Minibinder mutations against gamma-butyrobetaine dioxygenase

The surface of gamma-butyrobetaine dioxygenase that this binder covers is made mostly of loops and strands, with short pieces of helix at its edge. The binder has 77 residues and reaches it with three helices and their adjoining loops. Every structure and binding effect described here is computed, not measured.

Target sequence: MTGPDLPTSADRARPLVITKSDPSRLSIEWADGHRSEFSARRLRDLCPCARCVDELTGRPIHDPTSTAADIETARVALVGHYALSIGFTDGHSTGIYPFVMLRERGSVAGSEGAAPSA

Starting binder: SSEEEEERPMFRFLARFVRAYGLSMSREIRRFIRRNRRRFKEVYRKQMRDEGDFTEEEKEVLERFFEFLEEERERQQ

The predicted pose of the binder on its target:
């Protein structure tokens, strides 16, 4: 962390606190003071792994309507300081979620101008 | 070559991380991937086989890759 006086652009996607309140939810407090929340269902639907996204088009392959209503995260682990490895109770465990992606794709507490369709 | 064709899906997969950092797949990024191609191939293979049990070496190469991308991102900003 540079000086405490001014947040940097890197602070935007640097997690300070990662909290799992229960198996179905995850929250991240970022170094710039913002907070993101994710349901397990949202994390499953966002999975960026090679089986969930078409490598040729970049479009999602995973069909969100097929995600179990009671899905939970079974495992959440750090990949160094830059990503989370997340496994789910449907047996899918290959997702590597960079924090830069989580910051842009997390639940929005207000309109921040991100333009994702899912 | 045959090796290059076999690696194309792996490079497309890794390009998604590159784009998440707001970057293009540059020569420097491709060189990093090629220097570590054995471990990146294992990560890709494991994802295609639905195996999320990454070794410490595989996690380490991913950490170094993300660190490199973050440094590239900061250099351009």
């Amino acid at each position: 962390m540079t000086g405490p006086d001014l947040p940097t652009s890197a602070d935007r996607a640097r997690p300070l606190v990662i909290t799992k309140s229960d198996p179905s939810r995850l929250s991240i407090e970022w170094a710039d003071g913002h907070r993101s929340e994710f349901s397990a269902r949202r994390l499953r639907d966002l999975c960026p792994c090679a089986r969930c996204v078409d490598e040729l088009t970049g479009r999602p392959i995973h069909d969100p309507t097929s995600t179990a209503a009671d899905i939970e995260t079974a495992r959440v682990a750090l990949v160094g300081h830059y990503a989370l490895s997340i496994g789910f109770t449907d047996g899918h465990s290959t997702g590597i979620y960079p924090f830069v992606m989580l910051r842009e794709r997390g639940s929005v507490a207000g309109s921040e101008g991100a333009a994702p369709s899912a | 070559s045959s090796e290059e064709e076999e690696e194309r899906p792996m490079f497309r997969f890794l390009a998604r991380f590159v784009r998440a950092y707001g970057l293009s797949m540059s020569r420097e990024i491709r060189r990093f991937i090629r220097r570590n191609r054995r471990r990146f191939k294992e990560v890709y293979r494991k994802q295609m086989r639905d195996e999320g049990d990454f070794t410490e070496e595989e996690k380490e190469v991913l950490e170094r890759f993300f660190e490199f991308l973050e440094e590239e991102r900061e250099r351009q900003q």

The binder's first helix lies against the target's C49–L56 loop and reaches on to I96, P98 and V100. Its second helix and the following loop meet target A50, R51 and H92–T94, while its third helix lies around target Y82. All mutations are in the binder, and the starting design is the current lead.

In the prediction, K59R+R73P renders the binder far less sticky toward the target. Both positions are in the third helix, where K59 only grazes target V79 and R73 grazes target S9 and V100. The candidate has no reliable bound model. Proline may disrupt the helix, but its effect cannot be separated from that of K59R.

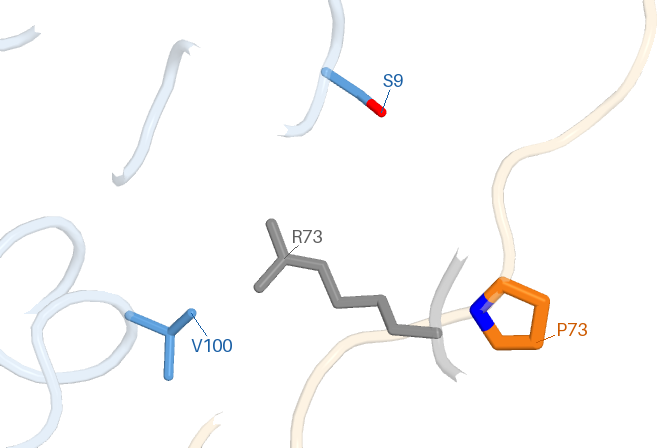
R73P near target S9 and V100, with the variant overlaid on the earlier pose, the old side chain gray, the new one orange and target residues blue. The close-ups each come from a single predicted structure, whose polar contacts are dashed; the discussion ignores those that don't recur across predictions.

The M48F mutation compromises predicted affinity for the target. In the second helix, M48 rests on target A50 and hydrogen-bonds through its backbone to target R51. Phenylalanine lies against both but loses that bond. Binder D50 gains a salt bridge to R51, yet binder Q47 and F54 lose their packing against target T94, so the rigid ring may shift the neighboring segment.

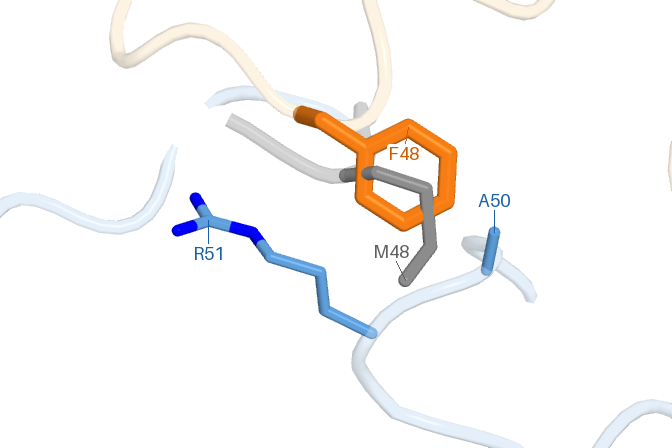
M48F beside target A50 and R51.

The D50Y+F54D variant's modelled grip is far looser than the current lead's. In the loop after the second helix, position 50 trades a hydrogen bond with target H92 for contact with target R51 and T94. Position 54, which covered target T94 and I96, no longer holds any steady contact. Replacing a ring with a charge beside isoleucine is plausibly costly, though either mutation could contribute.

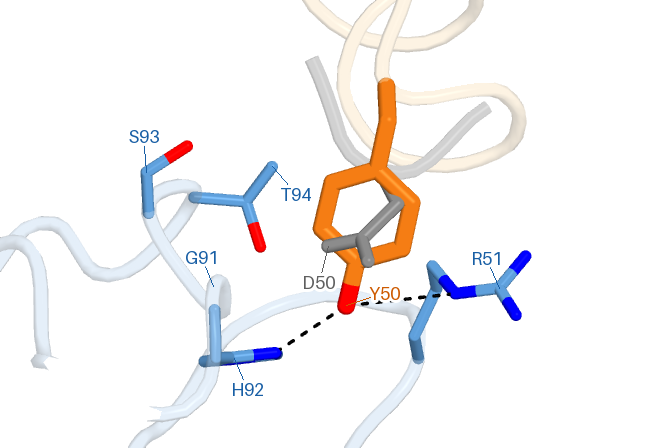
D50Y with target R51, H92, S93 and T94.

Predicted engagement of the target wanes sharply with F13L+R16D. In the first helix, F13 sits on target C49 and A50, and R16 on target V53. The shorter replacements only brush this loop, leucine at A50 and E55 and aspartate at P48 and V53. Lost reach is a likely cause, and the aspartate also brings negative charge toward target E55.

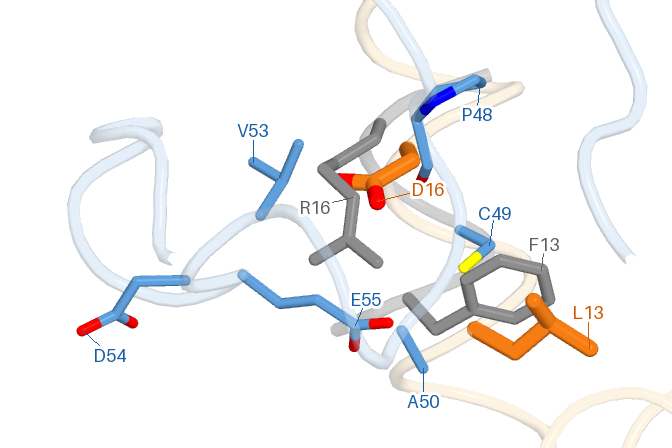
F13L+R16D along target P48, C49, A50, V53 and E55.

Under Q47Y, the interface is expected to become much weaker. Q47, in the second helix, lies against target C49 and T94 and hydrogen-bonds to the backbone of target A50 and T94, tying two loops together. Tyrosine keeps the packing but replaces both bonds with one to the C49 backbone. Although binder D50 gains hydrogen bonds, binder F13 and Y44 lose their hold on A50, which suggests the ring is too bulky here.

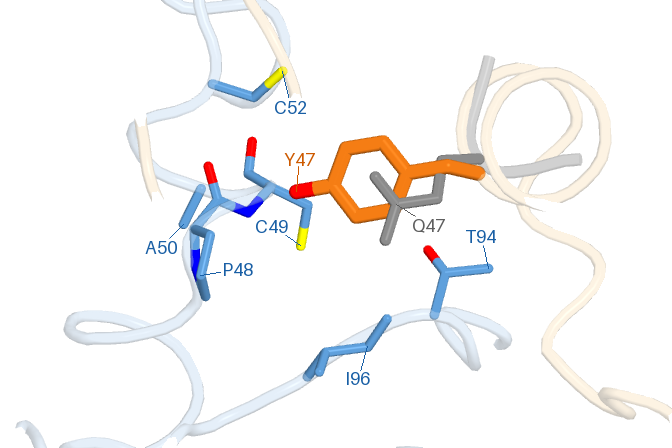
Q47Y with target C49, A50, T94 and I96.

The calculation places F66E far below the current lead. From the third helix, F66 covers a largely nonpolar patch formed by target Y82, A83, I96 and P98. With glutamate, no dependable pose emerges. The patch offers little to compensate a buried charge, and the ring's contact area is gone as well.

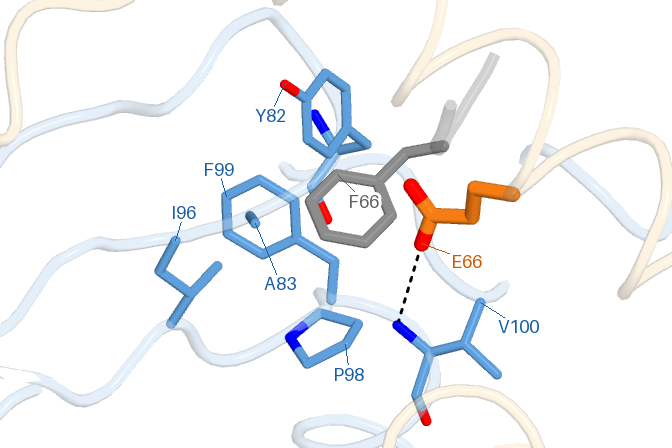
F66E facing target Y82, A83, I96 and P98.

Y21I+E70I renders the modelled binder much less sticky. Position 21, in the first helix, still touches target V100, and position 70, in the third, still touches target Y82. Since both keep their partners, the contacts do not explain the drop.

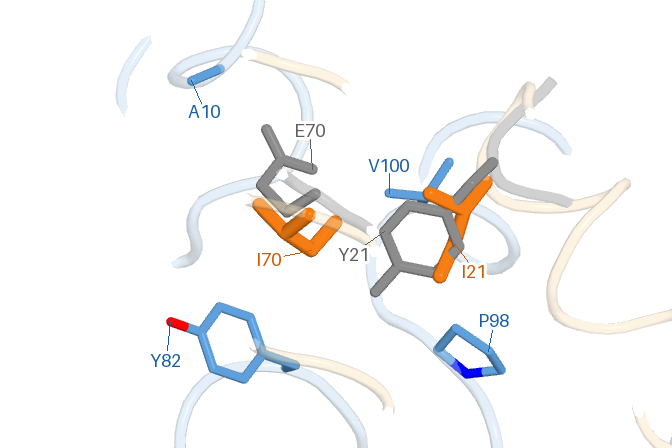
Y21I+E70I near target Y82, P98 and V100.

The F66A mutation severely compromises computed affinity. Alanine leaves only a methyl group where the ring spanned target Y82, A83, I96 and P98, and again the complex cannot be modelled with confidence. As alanine is uncharged and suits a helix, the two results at this position suggest that the large nonpolar side chain itself is needed.

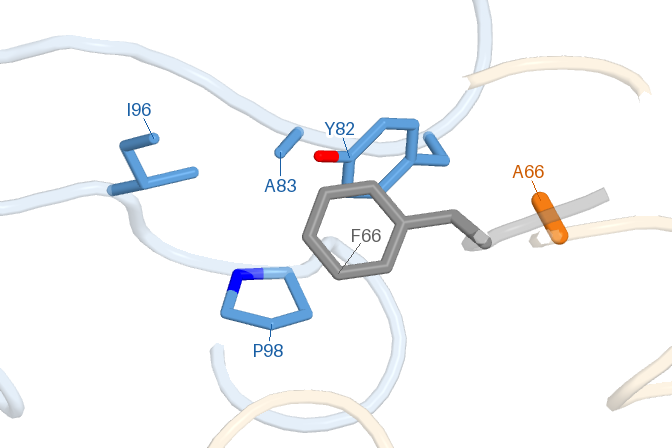
F66A facing target Y82, A83, I96 and P98.

The predicted grip of K46Y+E63F is far looser than the current lead's. K46, in the second helix, makes only glancing contact with target T94, while E63, in the third, rests against target G80 and Y82. The candidate yields no trustworthy pose, so whether either new ring crowds the interface remains open.

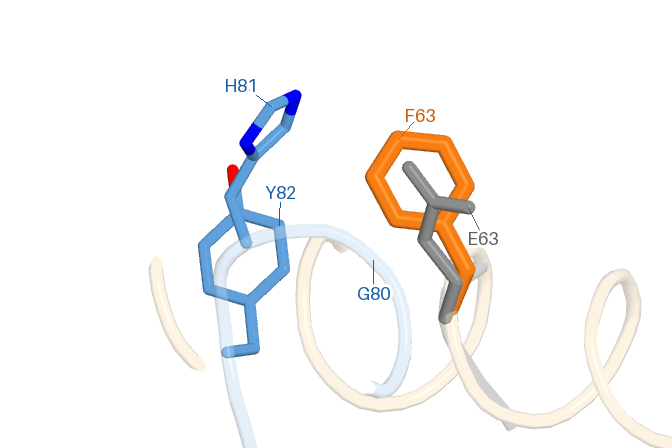
E63F beside target G80, H81 and Y82.

Modelled engagement by the Q47L variant falls steeply. Leucine is close to glutamine in size, but its side chain cannot hydrogen-bond to the backbone of target A50 or T94, and no reliable pose is found. Together with Q47Y, this suggests that the site needs an amide of the right reach and that filling the space is not enough.

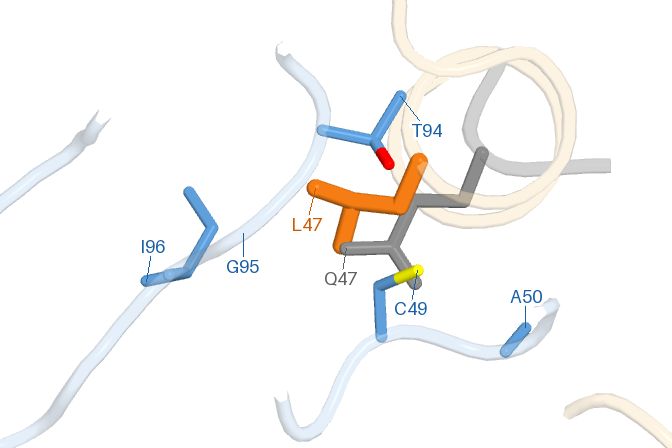
Q47L near target C49, A50 and T94, with the variant overlaid on the earlier pose.

Under D50H, the predicted interface becomes weaker. The binder's loop aspartate hydrogen-bonds to target H92, whereas histidine lies against target R51 and bonds to it instead. Binder F54 also loses contact with target T94. Both rings tried at position 50 give up H92 for R51, apparently a poor exchange, and a small acid may better suit a site near these two residues.

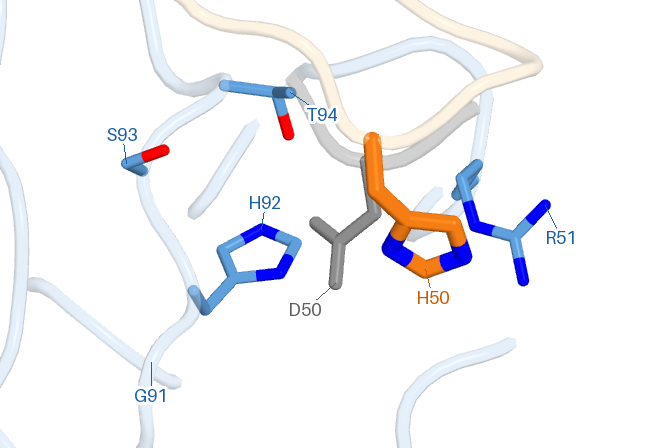
D50H with target R51, H92, S93 and T94.

R16G+Y44L comes out far below the current lead in the prediction. Glycine removes the side chain that met target V53 and tends to destabilize helices. Leucine in the second helix replaces a tyrosine that rested on target A50 and hydrogen-bonded to target E55. With no credible pose, the loss cannot be divided between them.

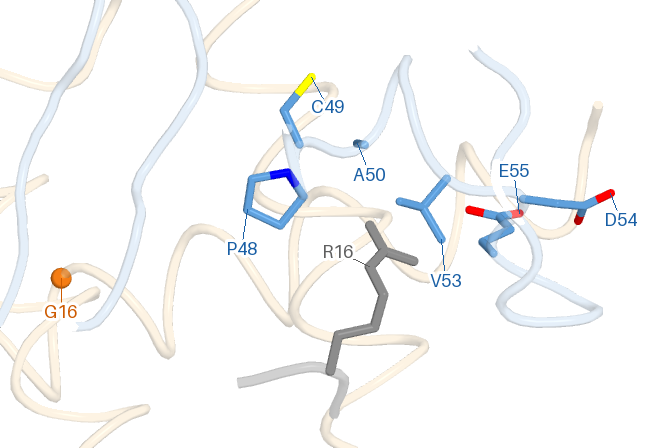
R16G near target P48, V53 and E55, with the variant overlaid on the earlier pose.

P9Y+Y21V is predicted to render the binder far less sticky. In the first helix, P9 touches target E55, but tyrosine finds no lasting partner. Valine at 21 still meets target V100. Elsewhere, binder F54 loses target T94 and binder Q77 loses its hydrogen bond to target S9. Both candidates with a smaller, branched residue at 21 fare badly, though each carries a second mutation.

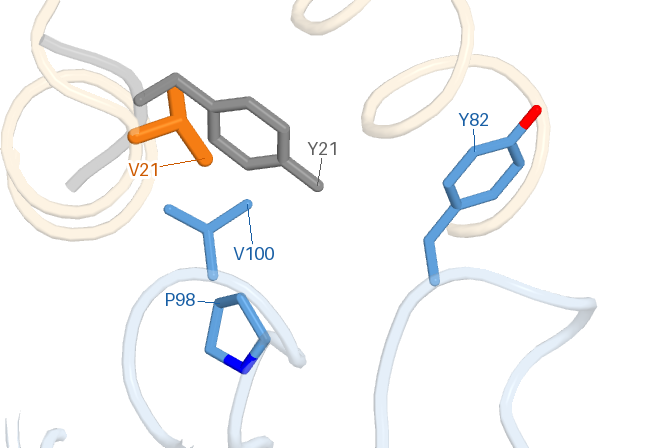
Y21V near target Y82, P98 and V100.

The F54Y mutation boosts predicted affinity for the target. The ring in the binder's loop keeps its contacts with target T94 and I96, and the residue gains a hydrogen bond to the T94 backbone. Tyrosine differs only by a hydroxyl, so the gain probably comes from adding a polar anchor without giving up nonpolar cover. This candidate becomes the current lead.

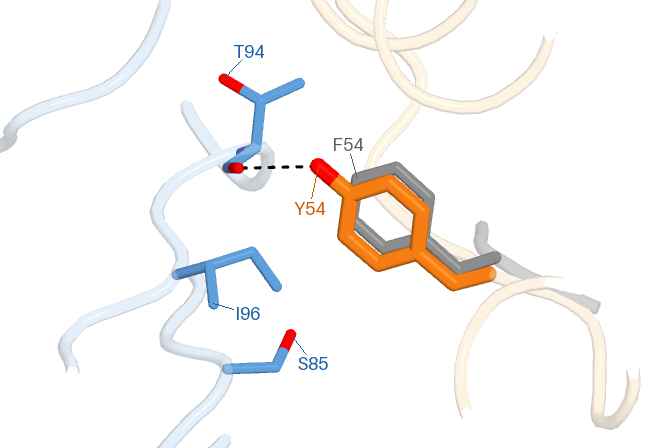
F54Y with target S85, T94 and I96.

With P9L+Y21F added, the modelled grip is tighter than before. In the current lead P9 only skims target E55, whereas leucine rests against target L56, a natural nonpolar partner. Phenylalanine at 21 keeps target V100 and adds target P98. Between these positions, binder F13 gains a backbone hydrogen bond to target E55 and binder R16 forms a salt bridge with it. Binder Y44 gives up its bond to E55, and binder F66 its contact with P98. The first helix seems to seat better, though neither mutation can be credited alone. Both join F54Y in the current lead.

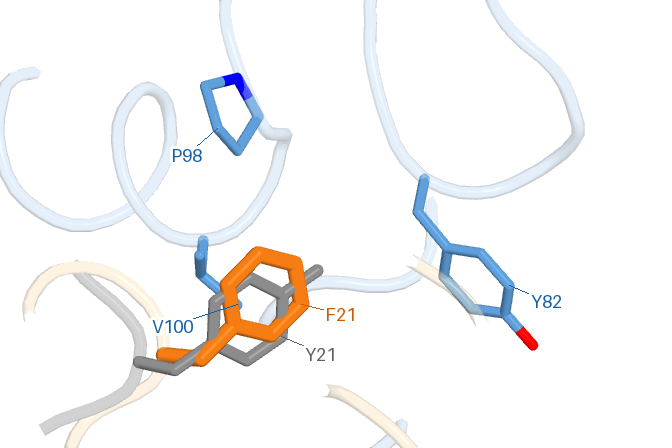
Y21F near target Y82, P98 and V100.

Predicted engagement persists essentially unchanged with A20Y+E70I. In the first helix, A20 hardly reaches target V100, while tyrosine spreads over target P48, P98 and M101. Position 70 stays on target Y82. Binder F17 and E63 gain contacts, but binder F13 loses its bond to target E55, and binder E63 and F66 leave target V79. These changes may cancel, and neither mutation is kept. E70I is tolerated in this setting, which casts suspicion on Y21I in the earlier pair without settling the matter.

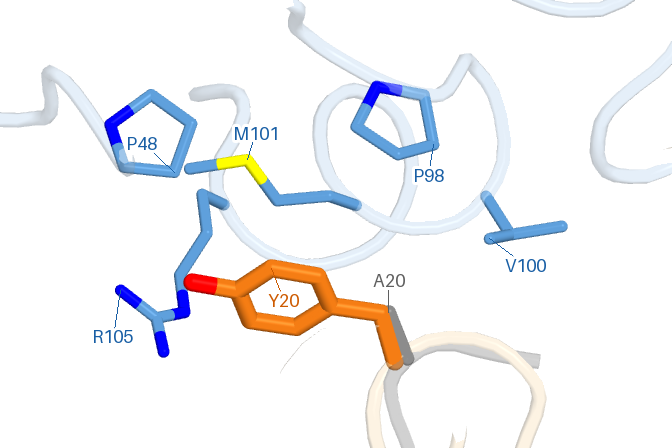
A20Y with target P48, P98, V100 and M101.

The best design overall is P9L+Y21F+F54Y, which has a confidently modelled interface and is predicted to bind better than the start.

Final binder: SSEEEEERLMFRFLARFVRAFGLSMSREIRRFIRRNRRRFKEVYRKQMRDEGDYTEEEKEVLERFFEFLEEERERQQ

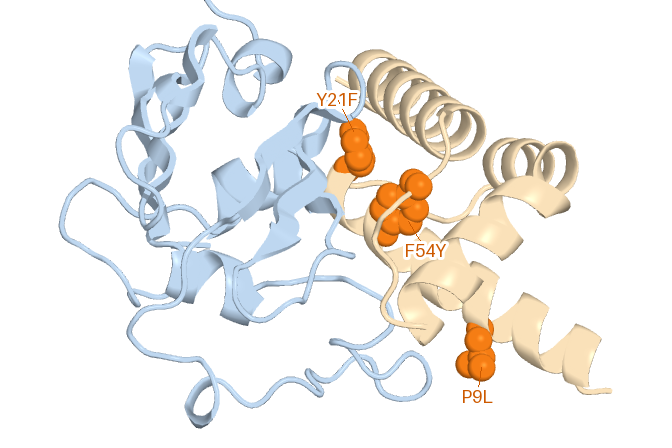
The whole final complex, with the target pale blue, the binder pale orange and the side chains that differ from the start as orange spheres.

For this target, the predictions favor aromatic cover of the nonpolar surface, pinned by hydrogen bonds to the target's backbone. Single mutations give the clearest support to a large nonpolar ring at binder position 66 over target Y82, A83 and I96, glutamine at 47 bridging target A50 and T94, and tyrosine at 54 on target T94 and I96. They also favor flexible methionine at 48 and aspartate at 50, bonded to target H92.

Paired mutations, with less certainty, favor leucine at binder position 9 against target L56, phenylalanine at 21 over target P98 and V100, and keeping binder F13, R16 and Y44 along the target's C49–E55 loop. The predictions argue against a small or charged residue at 66, leucine or tyrosine at 47, and rings at 48 or 50. More tentatively, they discourage acids at 16 or 54, small branched residues at 21 and proline within the third helix.